The target was phosphoglycolate phosphatase from Caballeronia. Its binding site comprised a strand, neighbouring loops and flanking helices, with a mix of nonpolar and charged side chains.

Target sequence: MSRASDVPLIGFDLDGTLITCRAKQLSALREALQVCAVEYDSDDALWQLKRDGATTIDALVATGLDEARARAVSQAWVERVETWPHMQRDELFASVVPLLERLKPKSRMLLLSARREPELFHRQVADLGIARFFDFVEVVKSGKEAAQRKALRLRAHGAMCYVGDTESDMDAAEQAGVPIFVVSTGQRSRSFLERAAARRQAAMPIFEELAGAIHEVEREFLS

The starting design was an 89-residue minibinder that met this site with its second and third helices.

Starting sequence: MSRREEKLKELREMLEELEKKLDEFEEEADDEESREFVKFMKIQLEFYKRMFELVEAEDDDKMFELMYEDLKYDFDIFASLIKAAEKRR

The predicted pose of the binder on its target:
């Protein structure tokens, strides 16, 4: 009879936490623009706006598209961003494998992502070569209930803490009643995450890089 | 049988079928990669059995529906992973 609570379990988000997300999103944007026959050349500004909290539609409008075109491009983008050619642009951050190797003898690990295409998610995790680190690899439906679905998984696994990169990850951890360690390497800027954390009751420390977050996890839970 | 009871019966039957499919895959697993896959999937299946117990015990109708949909989603993914592994053998 194996006891999960005897070995700490750490939950990890994937996108923006362990893998990049910018190149995938911008590659899909280029295809969406082409399909919609829309000229647009403000990728860096759009990315910065999204990191600061903007939706794709709002960022497109703010950088020059009328609303009708922004809606069409955004819809085309949603339809394409989780297709294999674009997903192949995601890369592990350089520190990830050494950090996961260090954690493996000390903890159990859950990979927990919200995605629209679950079969491609599992393919991507396998191709990245990181599935071997995780006792569980799980995906929940993307959308407005994603944080709640992630929270249910964190609770059901008895996760000791969670590591993520967005305000949705903050919501998931808060709803699960577990500590979160936040990184600013992904979807949101540090300043956005600081504002998001300030609106919440629990301390949500923010780290510039994954290594800092993992060091604090080790200090608090794995010593 | 109530709608809740129908959904629980459906989940139980799906879970039993997943265990059967994994057992069938295991019988034909003849390399280390396949055996490691089976080991990983059996641990995941034990977790699904515990989640099923949580769904059974859930009193709130909205939460029950969310958990039911989640677990069906998981079961479909689990089945597809076995099929993908069968093709790679």
């Amino acid at each position: 009879m194996s006891r999960a609570s005897d070995v700490p379990l750490i939950g990890f988000d994937l996108d923006g936490t362990l893998i990049t997300c910018r190149a995938k999103q911008l590659s899909a944007l280029r295809e969406a623009l082409q399909v919609c026959a829309v000229e647009y050349d403000s990728d860096d500004a759009l990315w910065q706006l999204k990191r600061d909290g903007a939706t794709t539609i709002d960022a497109l409008v703010a950088t020059g598209l009328d609303e009708a075109r922004a809606r069409a491009v955004s819809q085309a983008w949603v339809e394409r961003v989780e297709t294999w050619p674009h997903m192949q642009r995601d890369e592990l951050f350089a520190s990830v494998v050494p950090l996961l190797e260090r954690l493996k003898p000390k903890s159990r690990m859950l990979l927990l992502s919200a995605r629209r295409e679950p079969e491609l998610f599992h393919r991507q995790v396998a191709d990245l070569g990181i599935a071997r680190f995780f006792d569980f690899v799980e995906v929940v439906k993307s959308g407005k209930e994603a944080a709640q679905r992630k929270a249910l998984r964190l609770r059901a696994h008895g996760a000791m803490c969670y590591v993520g990169d967005t305000e949705s990850d903050m919501d998931a951890a808060e709803q699960a009643g577990v500590p979160i360690f936040v990184v600013s390497t992904g979807q949101r800027s540090r300043s956005f995450l600081e504002r998001a954390a300030a609106r919440r009751q629990a301390a949500m420390p923010i780290f510039e890089e994954l290594a800092g977050a993992i060091h604090e996890v080790e200090r608090e839970f794995l010593s | 049988m109530s709608r809740r009871e129908e959904k629980l019966k459906e989940l139980r039957e799906m879970l039993e079928e997943l265990e059967k499919k994994l057992d069938e895959f295991e019988e034909e697993a003849d390399d280390e990669e396949s055996r490691e896959f089976v080991k990983f999937m059996k641990i995941q299946l034990e977790f699904y059995k515990r989640m099923f117990e949580l769904v059974e015990a859930e009193d709130d109708d909205k939460m029950f529906e969310l958990m039911y949909e989640d677990l069906k989603y998981d079961f479909d993914i689990f089945a597809s992973l076995i099929k993908a592994a069968e093709k790679r053998r």

Every structure and every effect on binding described here was computed, not measured. Each design added mutations to the working design, meaning the best binder so far, and was compared with it. Mutations always refer to the binder.

## Design 1: positions 47 and 81

The first design combined p.Phe47Tyr in helix 2 with p.Leu81Gln in helix 3. Phe47 had nestled against target Phe136, Glu138, Ala156 and His157, and Leu81 against target His122. Predicted affinity fell sharply.

Tyr47 lost target Phe136, Gln81 only grazed target His122, and binder Phe40, Gln44 and Met51 also lost contacts. Added polarity probably disturbed the packing, though either mutation could have been responsible.

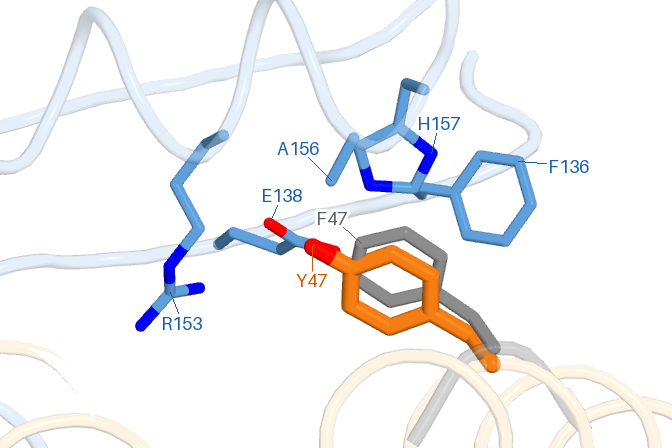
The p.Phe47Tyr mutation is shown with the old side chain in gray, the new one in orange, and target Phe136, Glu138, Arg153, Ala156 and His157 in blue. The close-ups each come from a single predicted structure, whose polar contacts are dashed; the text follows the consensus of the predictions, so the two can differ.

## Design 2: positions 40 and 43

In helix 2, p.Phe40Gln and p.Ile43His replaced side chains that had rested on target Val137 and Phe136, respectively. The design was predicted to bind about as well as the start and was not kept.

Gln40 brushed target Ala131 and Phe134, while His43 lay against target Asp135 and Phe136. Neither original hydrophobic side chain appeared essential.

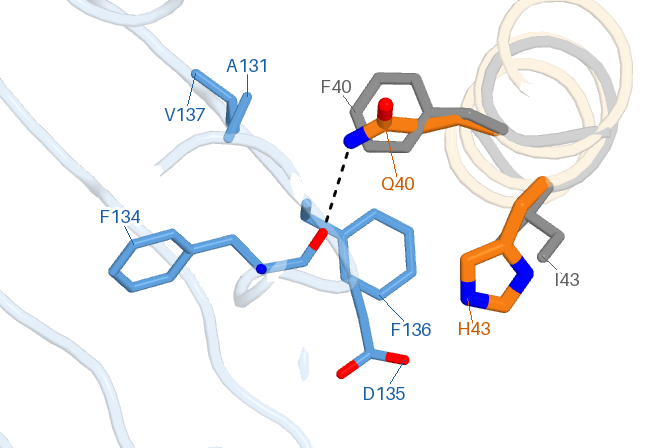
The mutations p.Phe40Gln and p.Ile43His appear beside target Ala131, Phe134, Asp135, Phe136 and Val137.

## Design 3: positions 63 and 69

Helix 3 received p.Met63Arg and p.Glu69Leu. Met63 had touched target Leu152, and Glu69 had formed a salt bridge with target Arg149. The pair underperformed in silico by a wide margin.

Neither new residue held a lasting target contact, and binder Tyr73 lost target Val140. Beyond those losses, adding positive charge and removing negative charge may have been unfavorable opposite the target's arginines.

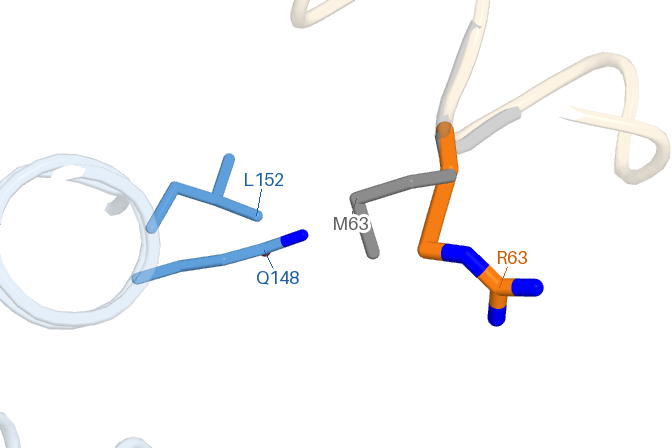
The p.Met63Arg mutation is drawn with target Gln148 and Leu152.

## Design 4: positions 43 and 81

Next, p.Ile43Leu and p.Leu81Glu altered the residues lying against target Phe136 and His122. Predicted affinity was lower.

Leu43 only skimmed target Asp135 and Phe136, whereas Glu81 still met target His122. Looser packing or the cost of partly burying a charge might have contributed, but the contacts did not settle the cause.

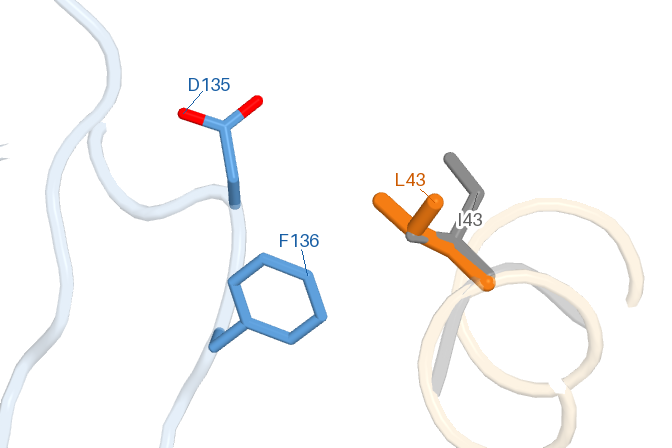
Target Asp135 and Phe136 are shown beside p.Ile43Leu.

## Design 5: positions 43 and 73

This design paired p.Ile43Pro with p.Tyr73Phe. Ile43 had contacted target Phe136, while Tyr73, in helix 3, had sat against target Pro118, Val139, Val140 and Lys141. Predicted affinity rose, and this became the working design.

Phe73 kept the same partners, and Pro43 scarcely reached target Phe136. Binder Phe47 lost that target residue, while binder Leu66 gained a backbone hydrogen bond with target Arg149. Removing the hydroxyl may have suited the ring's largely nonpolar surroundings, although proline, which often bends helices, could also have adjusted the fit.

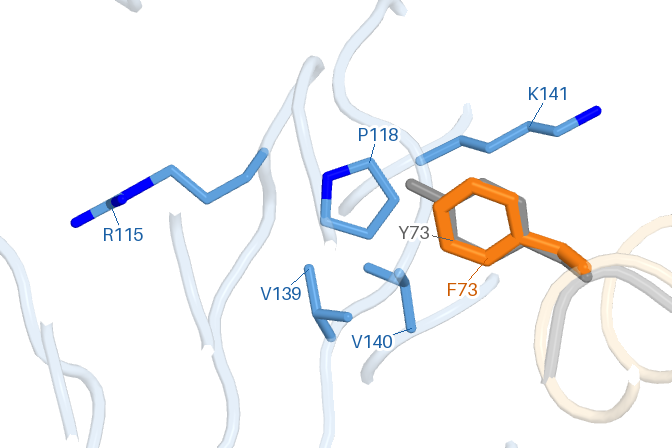
The p.Tyr73Phe mutation appears among target Arg115, Pro118, Val139, Val140 and Lys141.

## Design 6: positions 69 and 74

The mutations p.Glu69Tyr and p.Asp74Gln removed two charges from helix 3. Glu69 had formed a salt bridge with target Arg149 near the like-charged target Glu145, and Asp74 had formed one with target Arg153. Predicted affinity hardly moved, so the working design stayed.

Tyr69 found no stable partner. Gln74 leaned on target Arg153 and hydrogen-bonded to the backbone of target Val139, while binder Leu66 and Met67 gained contact with target Leu152. The salt bridges seemed dispensable, or their loss was offset.

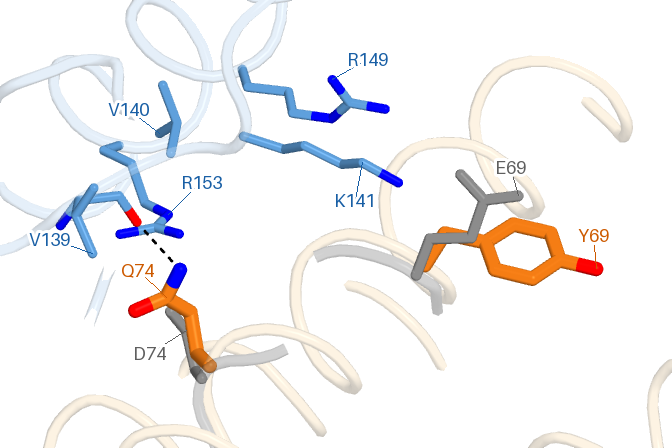
The mutations p.Asp74Gln and p.Glu69Tyr are drawn with target Val139, Val140, Lys141, Arg149 and Arg153.

## Design 7: positions 47 and 80

Here p.Phe47His was joined by p.Ser80Asn in helix 3. Phe47 had fitted against target Glu138, Arg153, Ala156 and His157, and Ser80 had hydrogen-bonded to target Glu119. The pair was predicted to destabilize the complex.

His47 hydrogen-bonded to target His157 and reached Phe136, but lost Glu138 and Arg153. Because Asn80 preserved the bond to target Glu119, the smaller, more polar ring at 47 was the likelier cause.

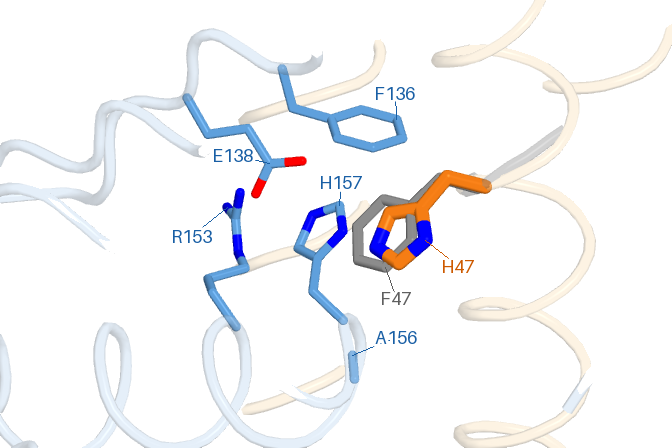
Target Phe136, Glu138, Arg153, Ala156 and His157 are shown around p.Phe47His.

## Design 8: positions 54 and 74

This design carried p.Leu54Lys in helix 2 and p.Asp74Tyr. Leu54 had lightly touched target Ala156, and Asp74 had paired with the charge of target Arg153. It was predicted to bind far worse.

Lys54 made no persistent contact, and Tyr74 only brushed target Arg153. Target Glu138 lost binder Gln44 and Phe47, bonding instead to binder Tyr48. The bulky tyrosine may have shifted the interface, or the lysine may have been repelled by the target's arginines.

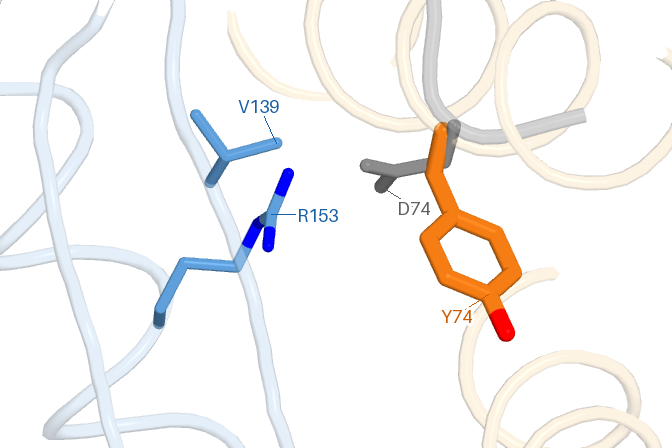
The p.Asp74Tyr mutation appears with target Val139 and Arg153.

## Design 9: positions 66 and 73

In helix 3, p.Leu66Phe accompanied the reversion p.Phe73Tyr. Leu66 had lain along target Glu145, Gln148 and Arg149, and Phe73 along target Pro118, Val139, Val140 and Lys141. Performance in silico was about level, and neither mutation was retained.

Phe66 kept the leucine's partners, while Tyr73 lost target Val139. Binder Met51 and Met67 replaced Met63 against target Leu152. The mutations could each have been neutral, or could have cancelled out.

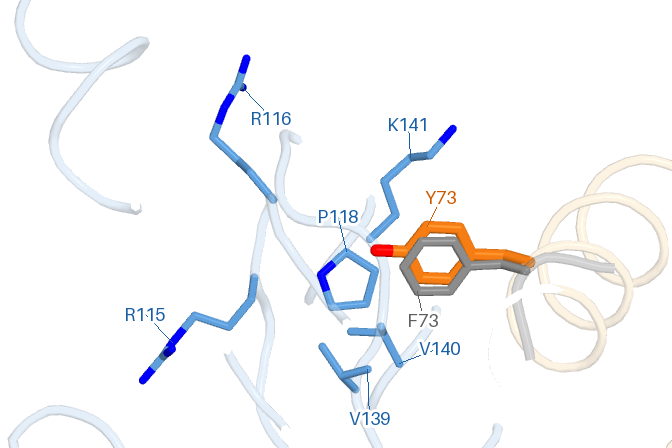
The p.Phe73Tyr mutation is shown with target residues including Pro118, Val139, Val140 and Lys141.

## Design 10: positions 66 and 74

Now p.Leu66Phe came with p.Asp74Ser. Leu66 had contacted target Glu145, Gln148 and Arg149, and Asp74 had formed its salt bridge with target Arg153. The result outperformed the working design in silico and replaced it.

Phe66 covered the same target residues. Ser74 hydrogen-bonded to target Arg153, which also gained a backbone hydrogen bond with binder Asp70. Binder Met51 and Met67 again took over target Leu152 from Met63, while binder Gln44 and Glu69 lost their polar links. A broader ring and a smaller polar residue perhaps seated the helix better, though neither was tested alone.

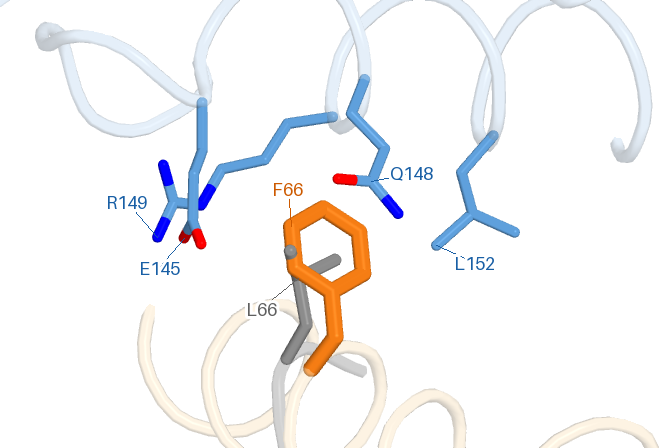
Target Glu145, Gln148, Arg149 and Leu152 are drawn beside p.Leu66Phe.

## Design 11: positions 66 and 70

The mutations p.Phe66Asn and p.Asp70Gln lay one turn apart. Phe66 had covered target Glu145, Gln148 and Arg149, while Asp70 had held target Arg153 through a salt bridge and a backbone hydrogen bond. Predicted affinity fell.

Asn66 hydrogen-bonded to target Gln148 and Arg149, and Gln70 to the backbone of target Val139 and Lys141. Such bonds compete with water, and they apparently did not repay the loss of aromatic packing and charge pairing.

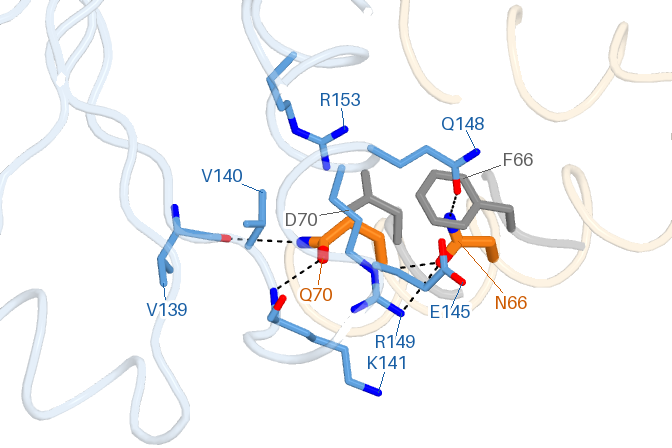
The mutations p.Asp70Gln and p.Phe66Asn appear with target residues including Val139, Lys141, Gln148, Arg149 and Arg153.

## Design 12: positions 47 and 66

Two rings changed through p.Phe47Leu and p.Phe66Tyr. Phe47 had met target Glu138, Arg153, Ala156 and His157, and Phe66 had met target Glu145, Gln148 and Arg149. Together the mutations were predicted to destabilize the complex greatly.

Leu47 reached only target Ala156 and His157. Tyr66 hydrogen-bonded to target Glu145 but lost Arg149, and binder Met51 and Met67 left target Leu152. Leucine probably could not span the surface that phenylalanine had covered, although the new hydroxyl may also have hurt.

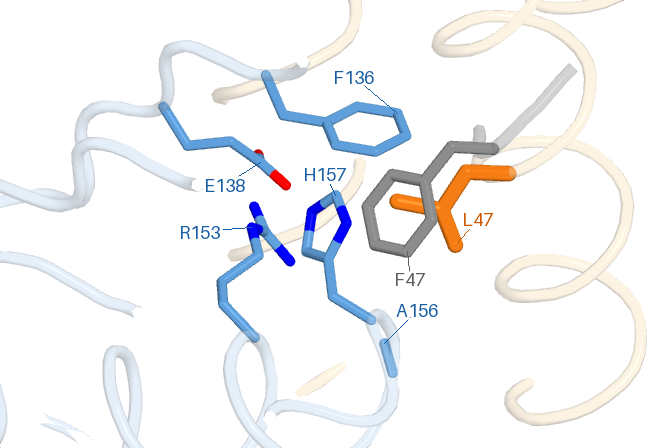
The p.Phe47Leu mutation is drawn with target Phe136, Glu138, Arg153, Ala156 and His157.

## Design 13: positions 44 and 77

This design introduced p.Gln44Tyr in helix 2 and p.Ile77Phe in helix 3. Gln44 had grazed target Phe136, Val137 and Glu138, and Ile77 had rested on target Pro118. Predicted affinity was much lower.

Tyr44 pressed against target Phe136 and Val137, bonding to the latter's backbone, while Phe77 reached target Pro118, Phe121, His122 and Val139. These gains did not explain the result. Binder Phe40 lost target Val137 and binder Phe47 lost target Glu138, suggesting that the added bulk displaced existing packing.

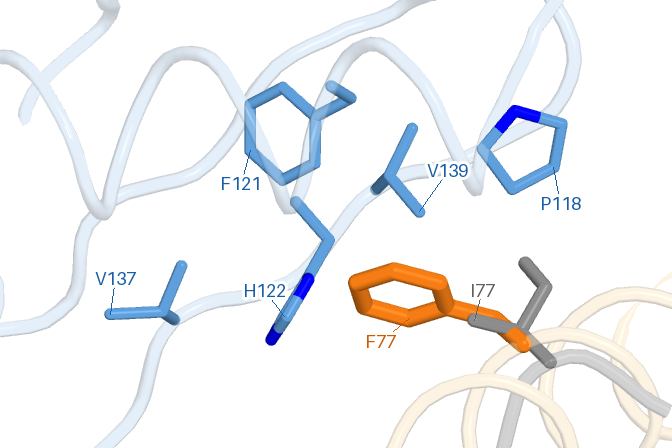
Target Pro118, Phe121, His122, Val137 and Val139 are shown around p.Ile77Phe.

## Design 14: positions 40 and 77

With p.Phe40Gln and p.Ile77Gln, glutamines replaced the residues touching target Val137 and Pro118. Predicted affinity was essentially unchanged, and the working design stood.

Gln40 made only glancing contacts, while Gln77 still lay on target Pro118. Its methylene groups plausibly substituted for the isoleucine.

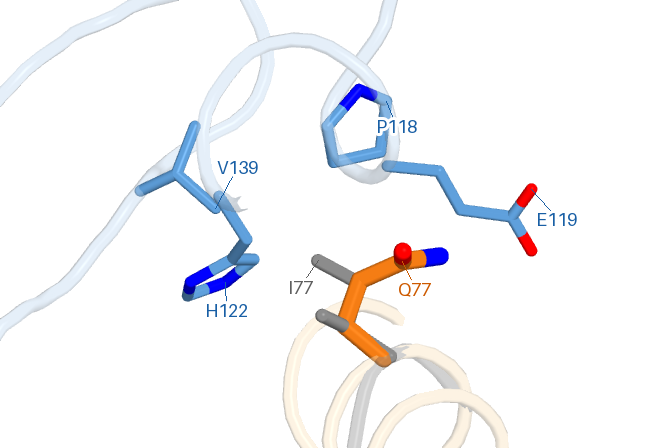
The p.Ile77Gln mutation appears beside target Pro118, Glu119, His122 and Val139.

## Design 15: positions 40 and 51

Helix 2 received p.Phe40Gln and p.Met51Leu. Phe40 had contacted target Val137, and Met51 target Leu152 and Arg153. This design was predicted to bind about equally well and was not adopted.

Gln40 again only skimmed the surface. Leu51 kept target Arg153 alone, and binder Gln44 regained its hydrogen bond to target Glu138. Leucine seemed an adequate nonpolar substitute.

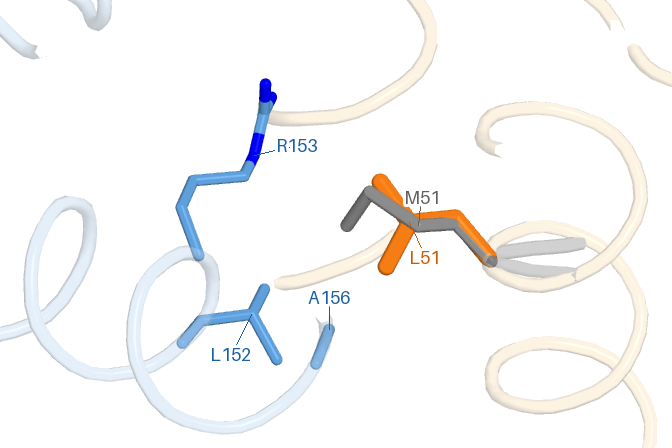
The p.Met51Leu mutation is shown with target Leu152, Arg153 and Ala156.

## Design 16: positions 40 and 77

The mutations p.Phe40Tyr and p.Ile77Thr added hydroxyls where the binder had touched target Val137 and Pro118. Predicted stability of the complex remained similar, so neither was carried forward.

Tyr40 hydrogen-bonded to target His122 and also met Ala131 and Val137, while Thr77 retained target Pro118. The extra contacts apparently brought little net benefit.

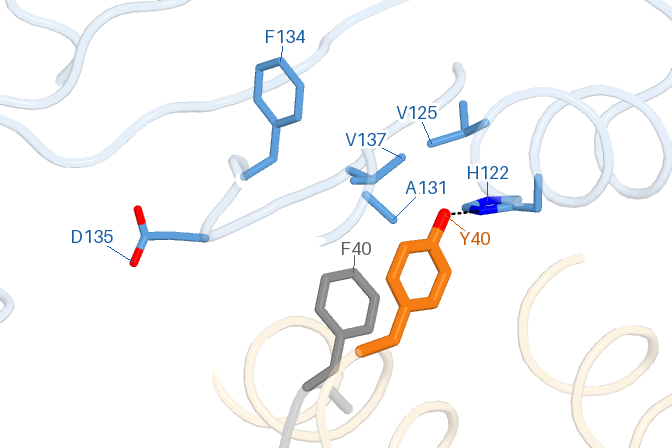
The p.Phe40Tyr mutation is drawn with target residues including His122, Ala131 and Val137.

## Design 17: positions 40 and 48

Here p.Phe40Tyr was paired with p.Tyr48Phe, also in helix 2. Phe40 had leaned on target Val137, and Tyr48 had just reached target Glu138 and Arg153. The design roughly matched the working design in silico and did not replace it.

Tyr40 now merely brushed target Ala131, Arg132 and Phe134, and Phe48 had no consistent partner. Both positions seemed peripheral.

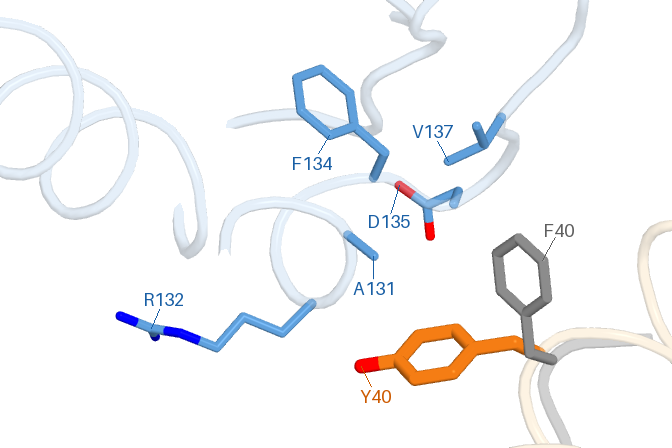
Target Ala131, Arg132, Phe134, Asp135 and Val137 appear beside p.Phe40Tyr.

## What the predictions favored

Design 10 was the best overall. It carried p.Ile43Pro, p.Leu66Phe, p.Tyr73Phe and p.Asp74Ser, had a confidently modelled interface, and was predicted to bind better than the start.

Final sequence: MSRREEKLKELREMLEELEKKLDEFEEEADDEESREFVKFMKPQLEFYKRMFELVEAEDDDKMFEFMYEDLKFSFDIFASLIKAAEKRR

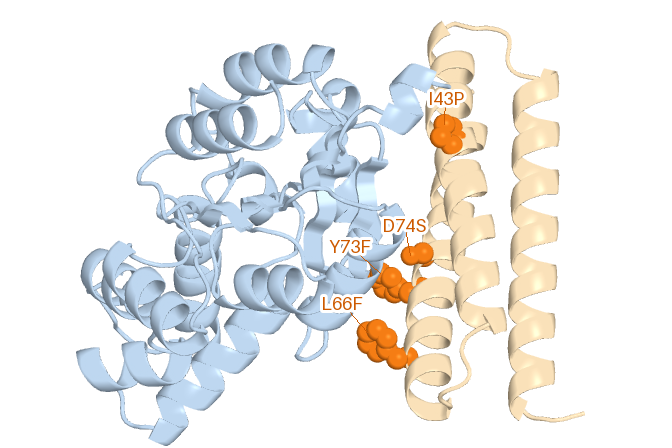
The final complex is shown with the target in pale blue, the binder in pale orange, and side chains that differ from the start as orange spheres.

The predictions favored an interface built on three binder phenylalanines: Phe47 against target Glu138, Arg153, Ala156 and His157; Phe66 along target Glu145, Gln148 and Arg149; and Phe73 against target Pro118, Val140 and Lys141. Between them, target Arg153 was best served by an acidic residue at binder position 70 and a small hydrogen-bonding one at 74. Nonpolar support came from binder Met51 and Met67 on target Leu152, and binder Leu81 on target His122. Binder positions 40 and 43 tolerated varied side chains, and 77 accepted isoleucine, glutamine or threonine.

Because mutations came in pairs, the liabilities remained inferences. Every design that replaced binder Phe47 or made position 81 polar had lower predicted affinity. The predictions also argued against positive charges at binder positions 54 and 63, bulky rings at 44, 74 and 77, and trading the ring at 66 and the charge at 70 for extra hydrogen bonds.